Substitutions in a minibinder against an EthD family reductase

The target is an EthD family reductase from Actinomycetota.

Target sequence: MIKIVALLKRRPDVTLEQFCSYYEHHHAALFARSIPPDVAAAVKHYVQNHAVRLGRSTSDPPYDCVTEIGFDDLAGMQRWTNWYLGEDGKVLRDDEETFMDTGARVVIVTDERNIGVNR

Starting binder sequence: GLSLEEQIAALEKQHRKDMKDSKAEMVKNLKAGIKKARKIAKSPKGTPAMLRAALKDVRKTKKGYLNLFADMDELLKNKIASKIAAQ

The predicted pose of the binder on its target:
């Protein structure tokens, strides 16, 4: 599976609780209702990995969320990217500006290797 | 089945087609964004702030496509390397 892996930071004026709630509930709902059927068919995987603080850390995690958007192939990823960067994807890009620091966002295209450890 | 050379040639052919298609989409989306910015500039309700935001969005779209092209080139390299390693 080809995955877009996005490392996200919240805006400085947004709390972690506000970021997590908005991203999971509002932005994810906007994502689901905004993508057209052909783009939706290309998206095989959409997962938000919200950072947690374990133990007694005195510093923020380096990123607040790691998002995965998965496709069967490059053509699927291109279909998503062409829509997202186009005029019709502006609804998502504008919403992102309200709660995340898009300048700090890191995006990595990956080839997922699923290693079975419980056999 | 296909030889290694034939498999690599097929990947390269698909990559050229995909790159051509994505470049065409970039041009289409940049033209649409510029047209929107021109409408704001001519509108009596358009503000300088609205125009700056529209132009910033055009620049972000262009940067996004340039990043896509670089990622597509890297994916091709990785697919070819995997085909060679599978021999």
């Amino acid at each position: 599976m080809i995955k877009i892996v996005a490392l996200l930071k919240r805006r400085p004026d947004v709390t972690l609780e506000q970021f997590c709630s908005y991203y999971e509930h509002h932005h994810a709902a906007l994502f689901a209702r905004s993508i057209p059927p052909d783009v939706a068919a290309a998206v095989k995987h959409y997962v938000q990995n919200h950072a947690v603080r374990l133990g007694r850390s005195t510093s923020d995690p380096p990123y607040d969320c790691v998002t995965e958007i998965g496709f069967d192939d490059l053509a699927g990823m291109q279909r998503w990217t062409n829509w997202y960067l186009g005029e019709d994807g502006k609804v998502l890009r504008d919403d992102e500006e309200t709660f995340m620091d898009t300048g700090a966002r890191v995006v990595i295209v990956t080839d997922e290797r699923n290693i079975g450890v419980n056999r | 089945g296909l030889s290694l050379e034939e498999q690599i040639a097929a990947l390269e052919k698909q990559h050229r087609k995909d790159m051509k298609d994505s470049k065409a989409e970039m041009v289409k989306n940049l033209k649409a964004g510029i047209k929107k910015a021109r409408k704001i500039a001519k509108s009596p309700k358009g503000t300088p702030a609205m125009l700056r935001a529209a132009l910033k969005d055009v620049r972000k779209t262009k940067k996004g496509y340039l990043n896509l092209f670089a990622d597509m080139d890297e994916l091709l390299k990785n697919k070819i390397a995997s085909k060679i390693a599978a021999q």

All structures and binding effects described here are computed, and none has been tested by experiment.

Step 1. S22G removes a side chain in the binder's first helix that hydrogen-bonds to target Q78. In silico, affinity declines relative to the starting design, so S22 stays. The variant cannot be placed reliably on the target. Glycine may cost both the hydrogen bond and some helix stability.

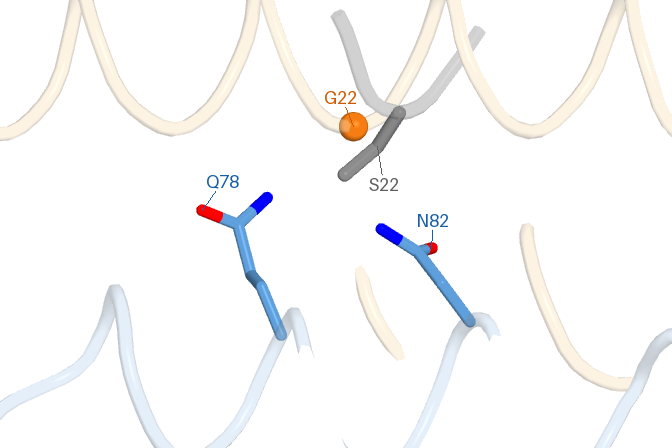
Binder S22G near target Q78 and N82, with the old side chain in gray, the new one in orange and target residues in blue. Here and below, any dashes link polar atoms that lie close in one sampled model; the discussion ignores those that don't recur across predictions.

Step 2. L75F enlarges a residue in the binder's second helix that rests against target V109. The predicted verdict is roughly neutral for binding, and L75 is retained. The phenylalanine lies against target I2 and L74, suggesting that this nonpolar patch accepts either side chain.

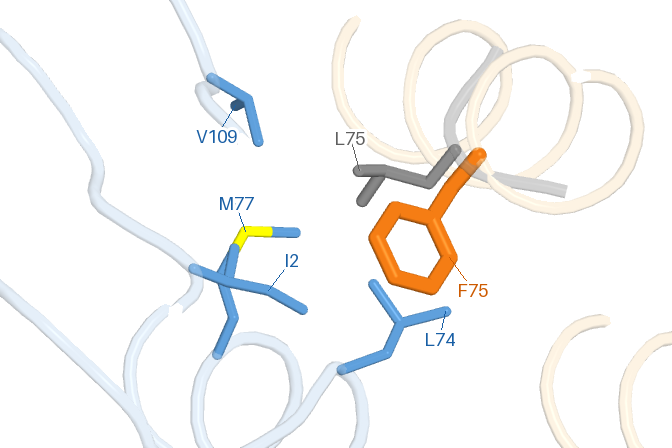
Binder L75F with target I2, L74, M77 and V109.

Step 3. T61I replaces a second-helix threonine that touches target L85 and hydrogen-bonds to its backbone. With this substitution, the binder is expected to bind far more strongly, and it becomes the best design so far. I61 packs against target L85 and R93. Nearby, binder K56 gains a salt bridge to target E97, while binder K60 gains one to target E96 and leans on R93. Isoleucine keeps threonine's branched shape but is wholly nonpolar, which probably seats this stretch of helix better.

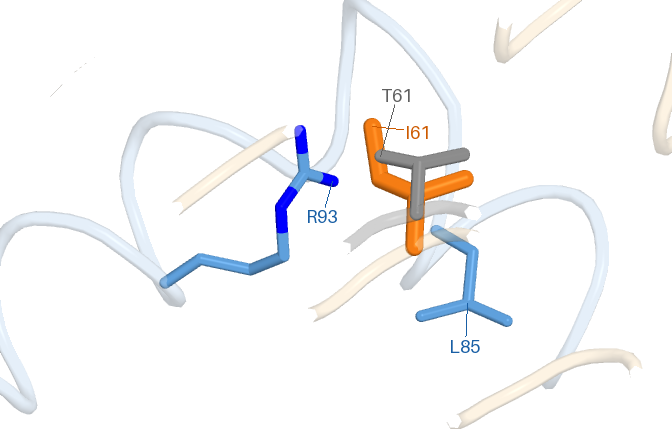
Binder T61I with target L85 and R93.

Step 4. K60S and I61L change neighboring residues. Binder K60 contacts target R93 and forms salt bridges with E96 and E97, while binder I61 lies against target L85 and R93. This form is predicted to grip the target far less tightly and is set aside. No dependable binding arrangement emerges. Lost lysine contacts, leucine's different branching or both could be responsible.

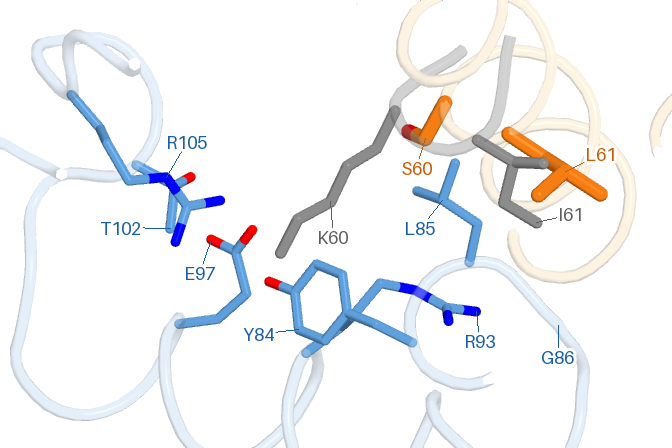
Binder K60S and I61L with target residues including L85, R93 and E97.

Step 5. M72R puts a charge where a second-helix methionine meets target L74. Computed affinity stands far below that of the best design so far, so M72 remains. The variant's position on the target is uncertain, but burying a charge against leucine would likely be costly.

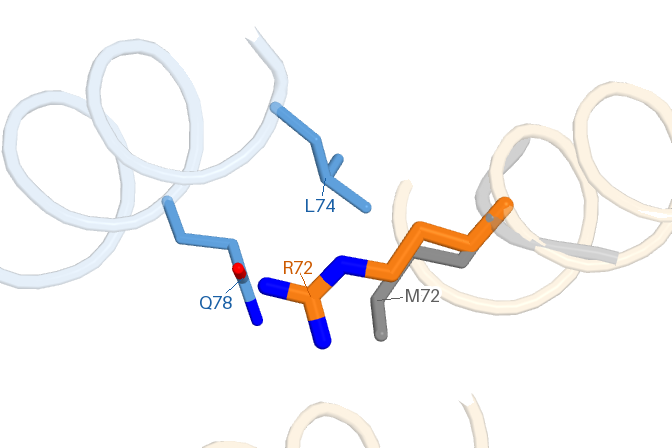
Binder M72R, laid onto the earlier design's pose, with target L74 and Q78.

Step 6. K36R exchanges a first-helix lysine that touches target E87 and forms a salt bridge with it. Modeled affinity improves over the best design so far, and the substitution is carried forward. R36 keeps the bridge and packs against target K90. Arginine's longer reach and broader charged group may outweigh its closeness to the positive target residues K90 and R93.

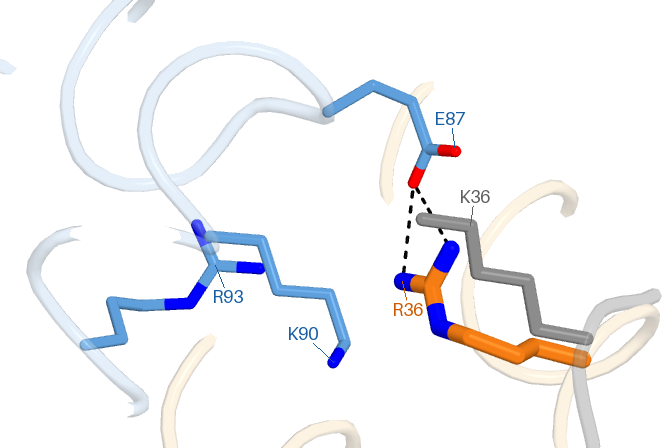
Binder K36R with target E87, K90 and R93.

Step 7. L68V shortens a second-helix side chain that sits against target T81. The change is predicted to destabilize binding and is dropped. Valine only grazes target M77 and T81, so it seems too short to fill the space between the helices.

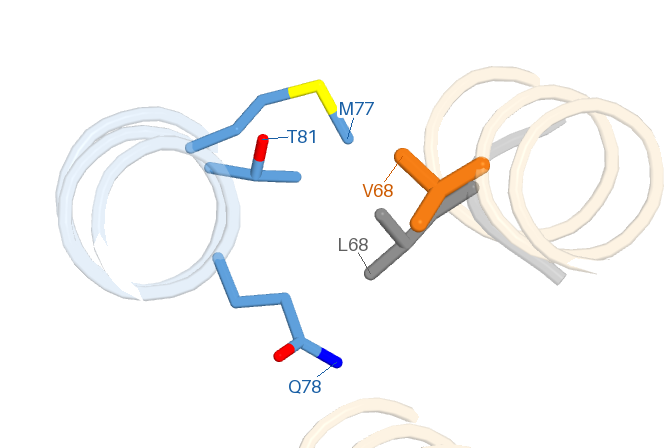
Binder L68V with target M77, Q78 and T81.

Step 8. Y65Q replaces a second-helix tyrosine that hydrogen-bonds to target N82 and rests on L85. So edited, the binder is expected to bind less strongly, and Y65 stays. Glutamine preserves both contacts, and binder N29 now touches target L85, so the contacts alone do not explain the decline. The broad, rigid ring may provide a fit that a flexible side chain cannot.

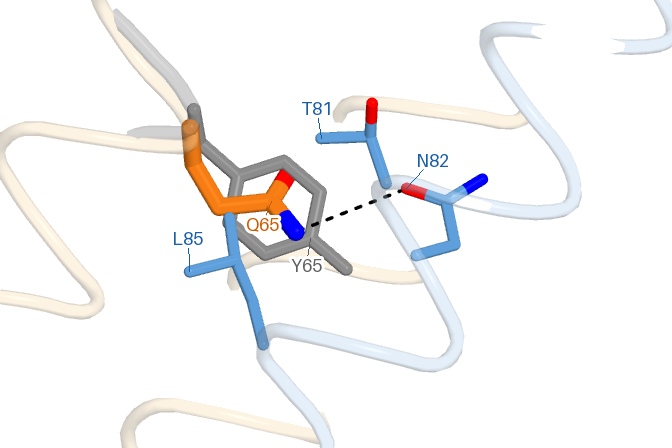
Binder Y65Q with target T81, N82 and L85.

Step 9. P44K changes a binder loop residue that has no lasting contact with the target. In the model, this form holds the target about as tightly as the best design so far and is not adopted. Lysine finds no consistent partner either, probably because the position lies away from the interface.

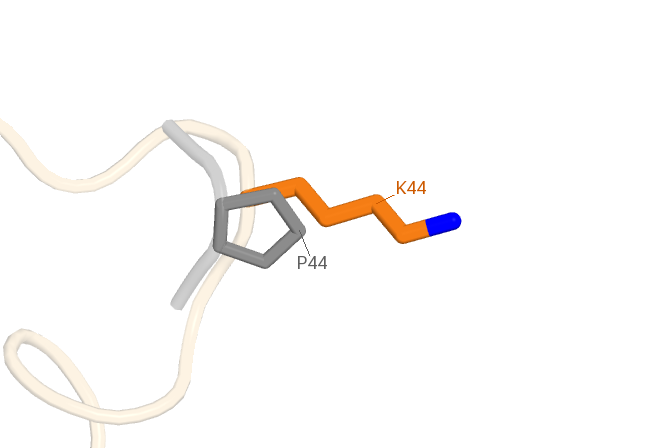
Binder P44K, with no target residue close enough to be drawn.

Step 10. D57S removes a second-helix charge that forms a salt bridge with target R93 but also lies near the negative target D94. Predicted affinity falls far below that of the best design so far, so D57 is kept. The variant has no reliably modeled complex. The bridge to R93 plausibly matters more than any repulsion from D94.

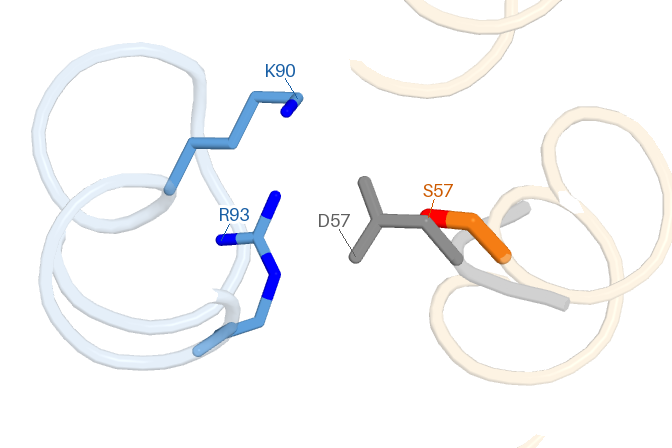
Binder D57S with target K90 and R93.

Step 11. K60H and D71A both alter the second helix. Binder K60 leans on target R93 and pairs with E96 and E97, close to the positive R105, while binder D71 touches target V109. In silico, affinity improves, and both substitutions are carried forward. H60 packs against target Y84 and R93, and A71 against target M77 and V109. Binder Y65 also gains contact with target T81, and binder L68 with target M77 and Q78. Easing repulsion near R105 or removing a charge from a nonpolar patch could help, but neither substitution is tested alone.

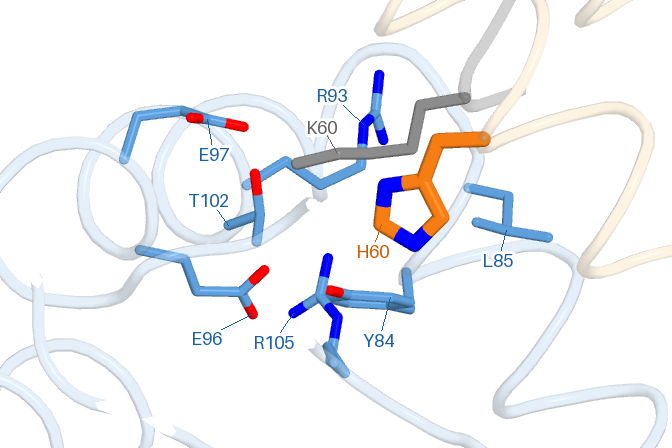
Binder K60H with target residues including Y84, R93, E96, E97 and R105.

Step 12. D57L and Y65S replace the binder's aspartate paired with target R93 and its tyrosine contacting target T81, N82 and L85. The computed verdict is strongly destabilizing for binding, and neither is kept. L57 merely brushes target K90, R93 and D94, and S65 scarcely reaches target L85, although binder N29 gains a hydrogen bond to that leucine's backbone. Steps 8 and 10 suggest that both substitutions contribute.

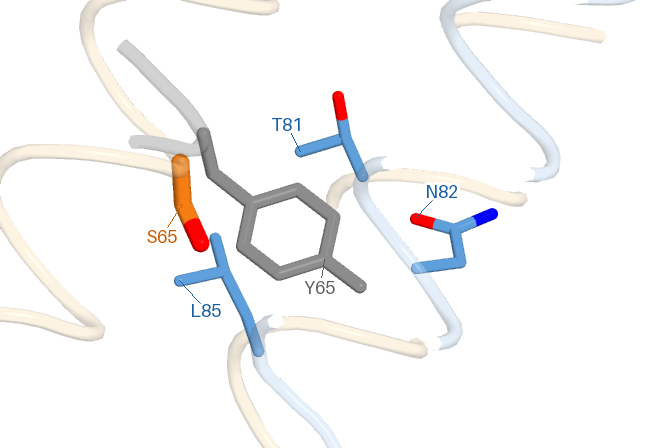
Binder Y65S with target T81, N82 and L85.

Step 13. K56R swaps a second-helix lysine that forms a salt bridge with target E97 and a hydrogen bond with T102. The edited binder is expected to bind about as strongly, so K56 stays. Arginine keeps the bridge without the hydrogen bond, suggesting that either positive residue serves here.

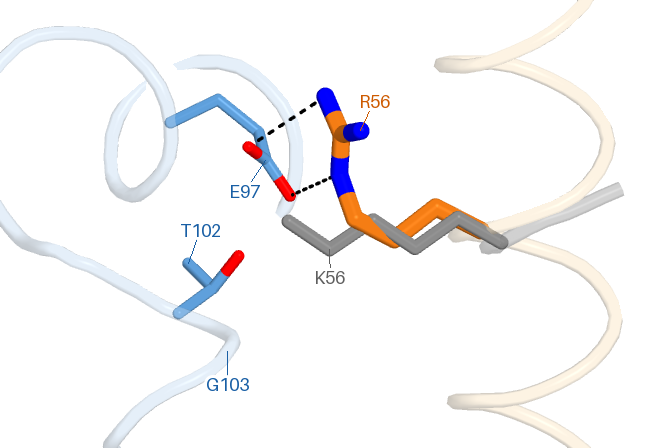
Binder K56R with target E97, T102 and G103.

Step 14. H60K and I61T restore two starting residues, replacing the histidine against target Y84 and R93 and the isoleucine against target L85 and R93. This form has a weaker predicted grip than the best design so far and is set aside. K60 regains its bridges to target E96 and E97, again near R105, but T61 hardly meets target L85 and binder A71 loses target M77. Given step 3, poorer packing at position 61 is probably part of the cause.

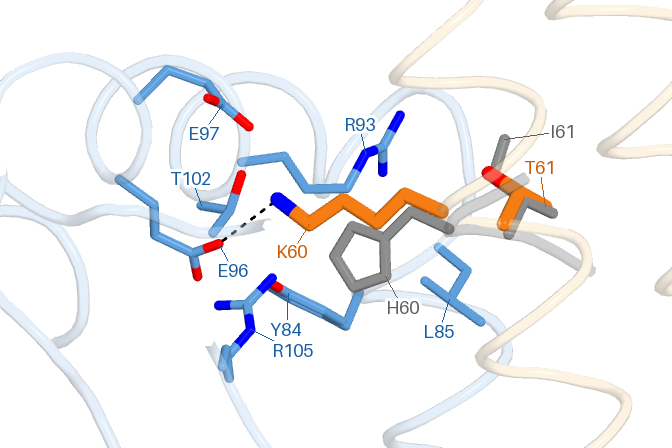
Binder H60K and I61T with target residues including Y84, L85, R93 and E97.

Step 15. I61F puts an aromatic ring where the binder's isoleucine meets target L85 and R93. Modeled affinity stands far below that of the best design so far, so I61 remains. F61 keeps only the L85 contact. Binder D18 gains a backbone hydrogen bond to target Q78, but binder Y65 loses target T81 and N82, and binder L68 loses target M77. The ring appears too bulky, disturbing the fit farther along the helix.

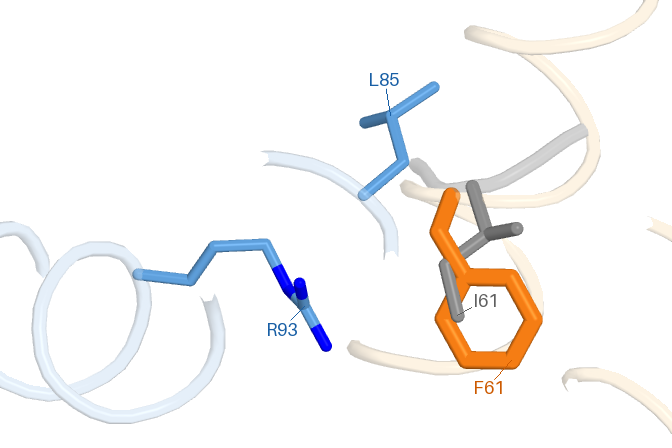
Binder I61F with target L85 and R93.

Step 16. H60Q and G64M replace the histidine against target Y84 and R93 and a second-helix glycine that only skims target T81 and L85. In silico, affinity is about on par with the best design so far, which is retained. Q60 hydrogen-bonds to target T102, and M64 covers target Y84 and L85. Binder D18 and N29 gain contacts, while binder Y65, L68 and A71 lose some packing, so gains and losses may cancel.

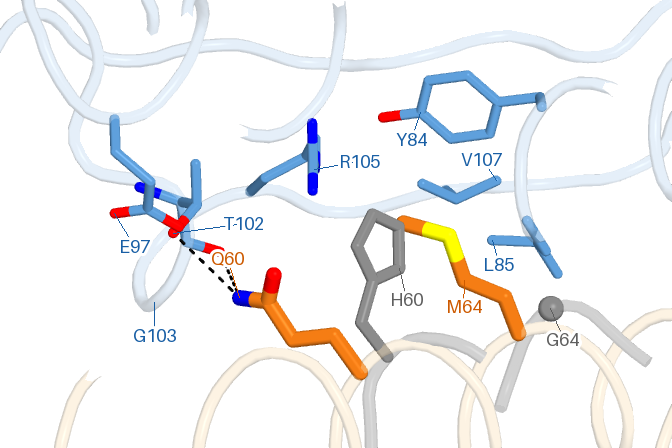
Binder H60Q and G64M with target residues including Y84, L85 and T102.

The best design overall comes from step 11. It carries K36R, K60H, T61I and D71A and is predicted to bind far more strongly than the start, with a confidently modeled interface.

Final binder sequence: GLSLEEQIAALEKQHRKDMKDSKAEMVKNLKAGIKRARKIAKSPKGTPAMLRAALKDVRHIKKGYLNLFAAMDELLKNKIASKIAAQ

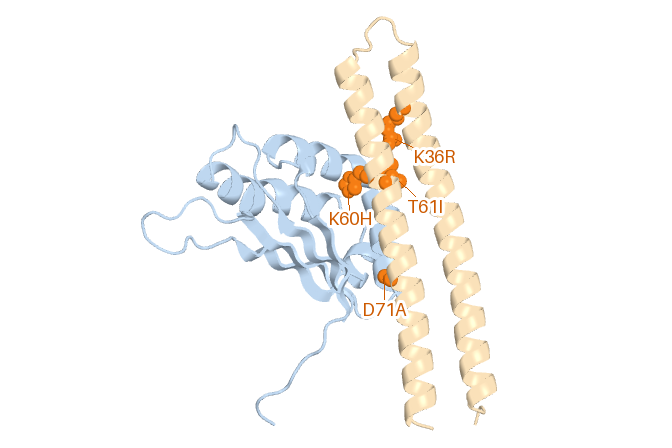
The final complex, with the target in pale blue, the binder in pale orange and side chains that differ from the start as orange spheres.

Against this target, the predictions favor a binder whose second helix combines closely fitted nonpolar side chains with a well-placed charge. They favor isoleucine at 61 against target L85 and R93, aspartate at 57 paired with target R93, and tyrosine at 65 across target T81, N82 and L85. Leucine at 68 and methionine at 72 extend the packing toward target M77 and L74, and H60 and A71 are favored as a pair. On the first helix, serine at 22 suits target Q78, and arginine at 36 suits target E87.

Binder positions 44, 56 and 75 tolerate the alternatives tried. The predictions argue against glycine at 22, losing the negative charge at 57, threonine or a bulky ring at 61, smaller side chains at 65 or 68, and a positive charge at 72.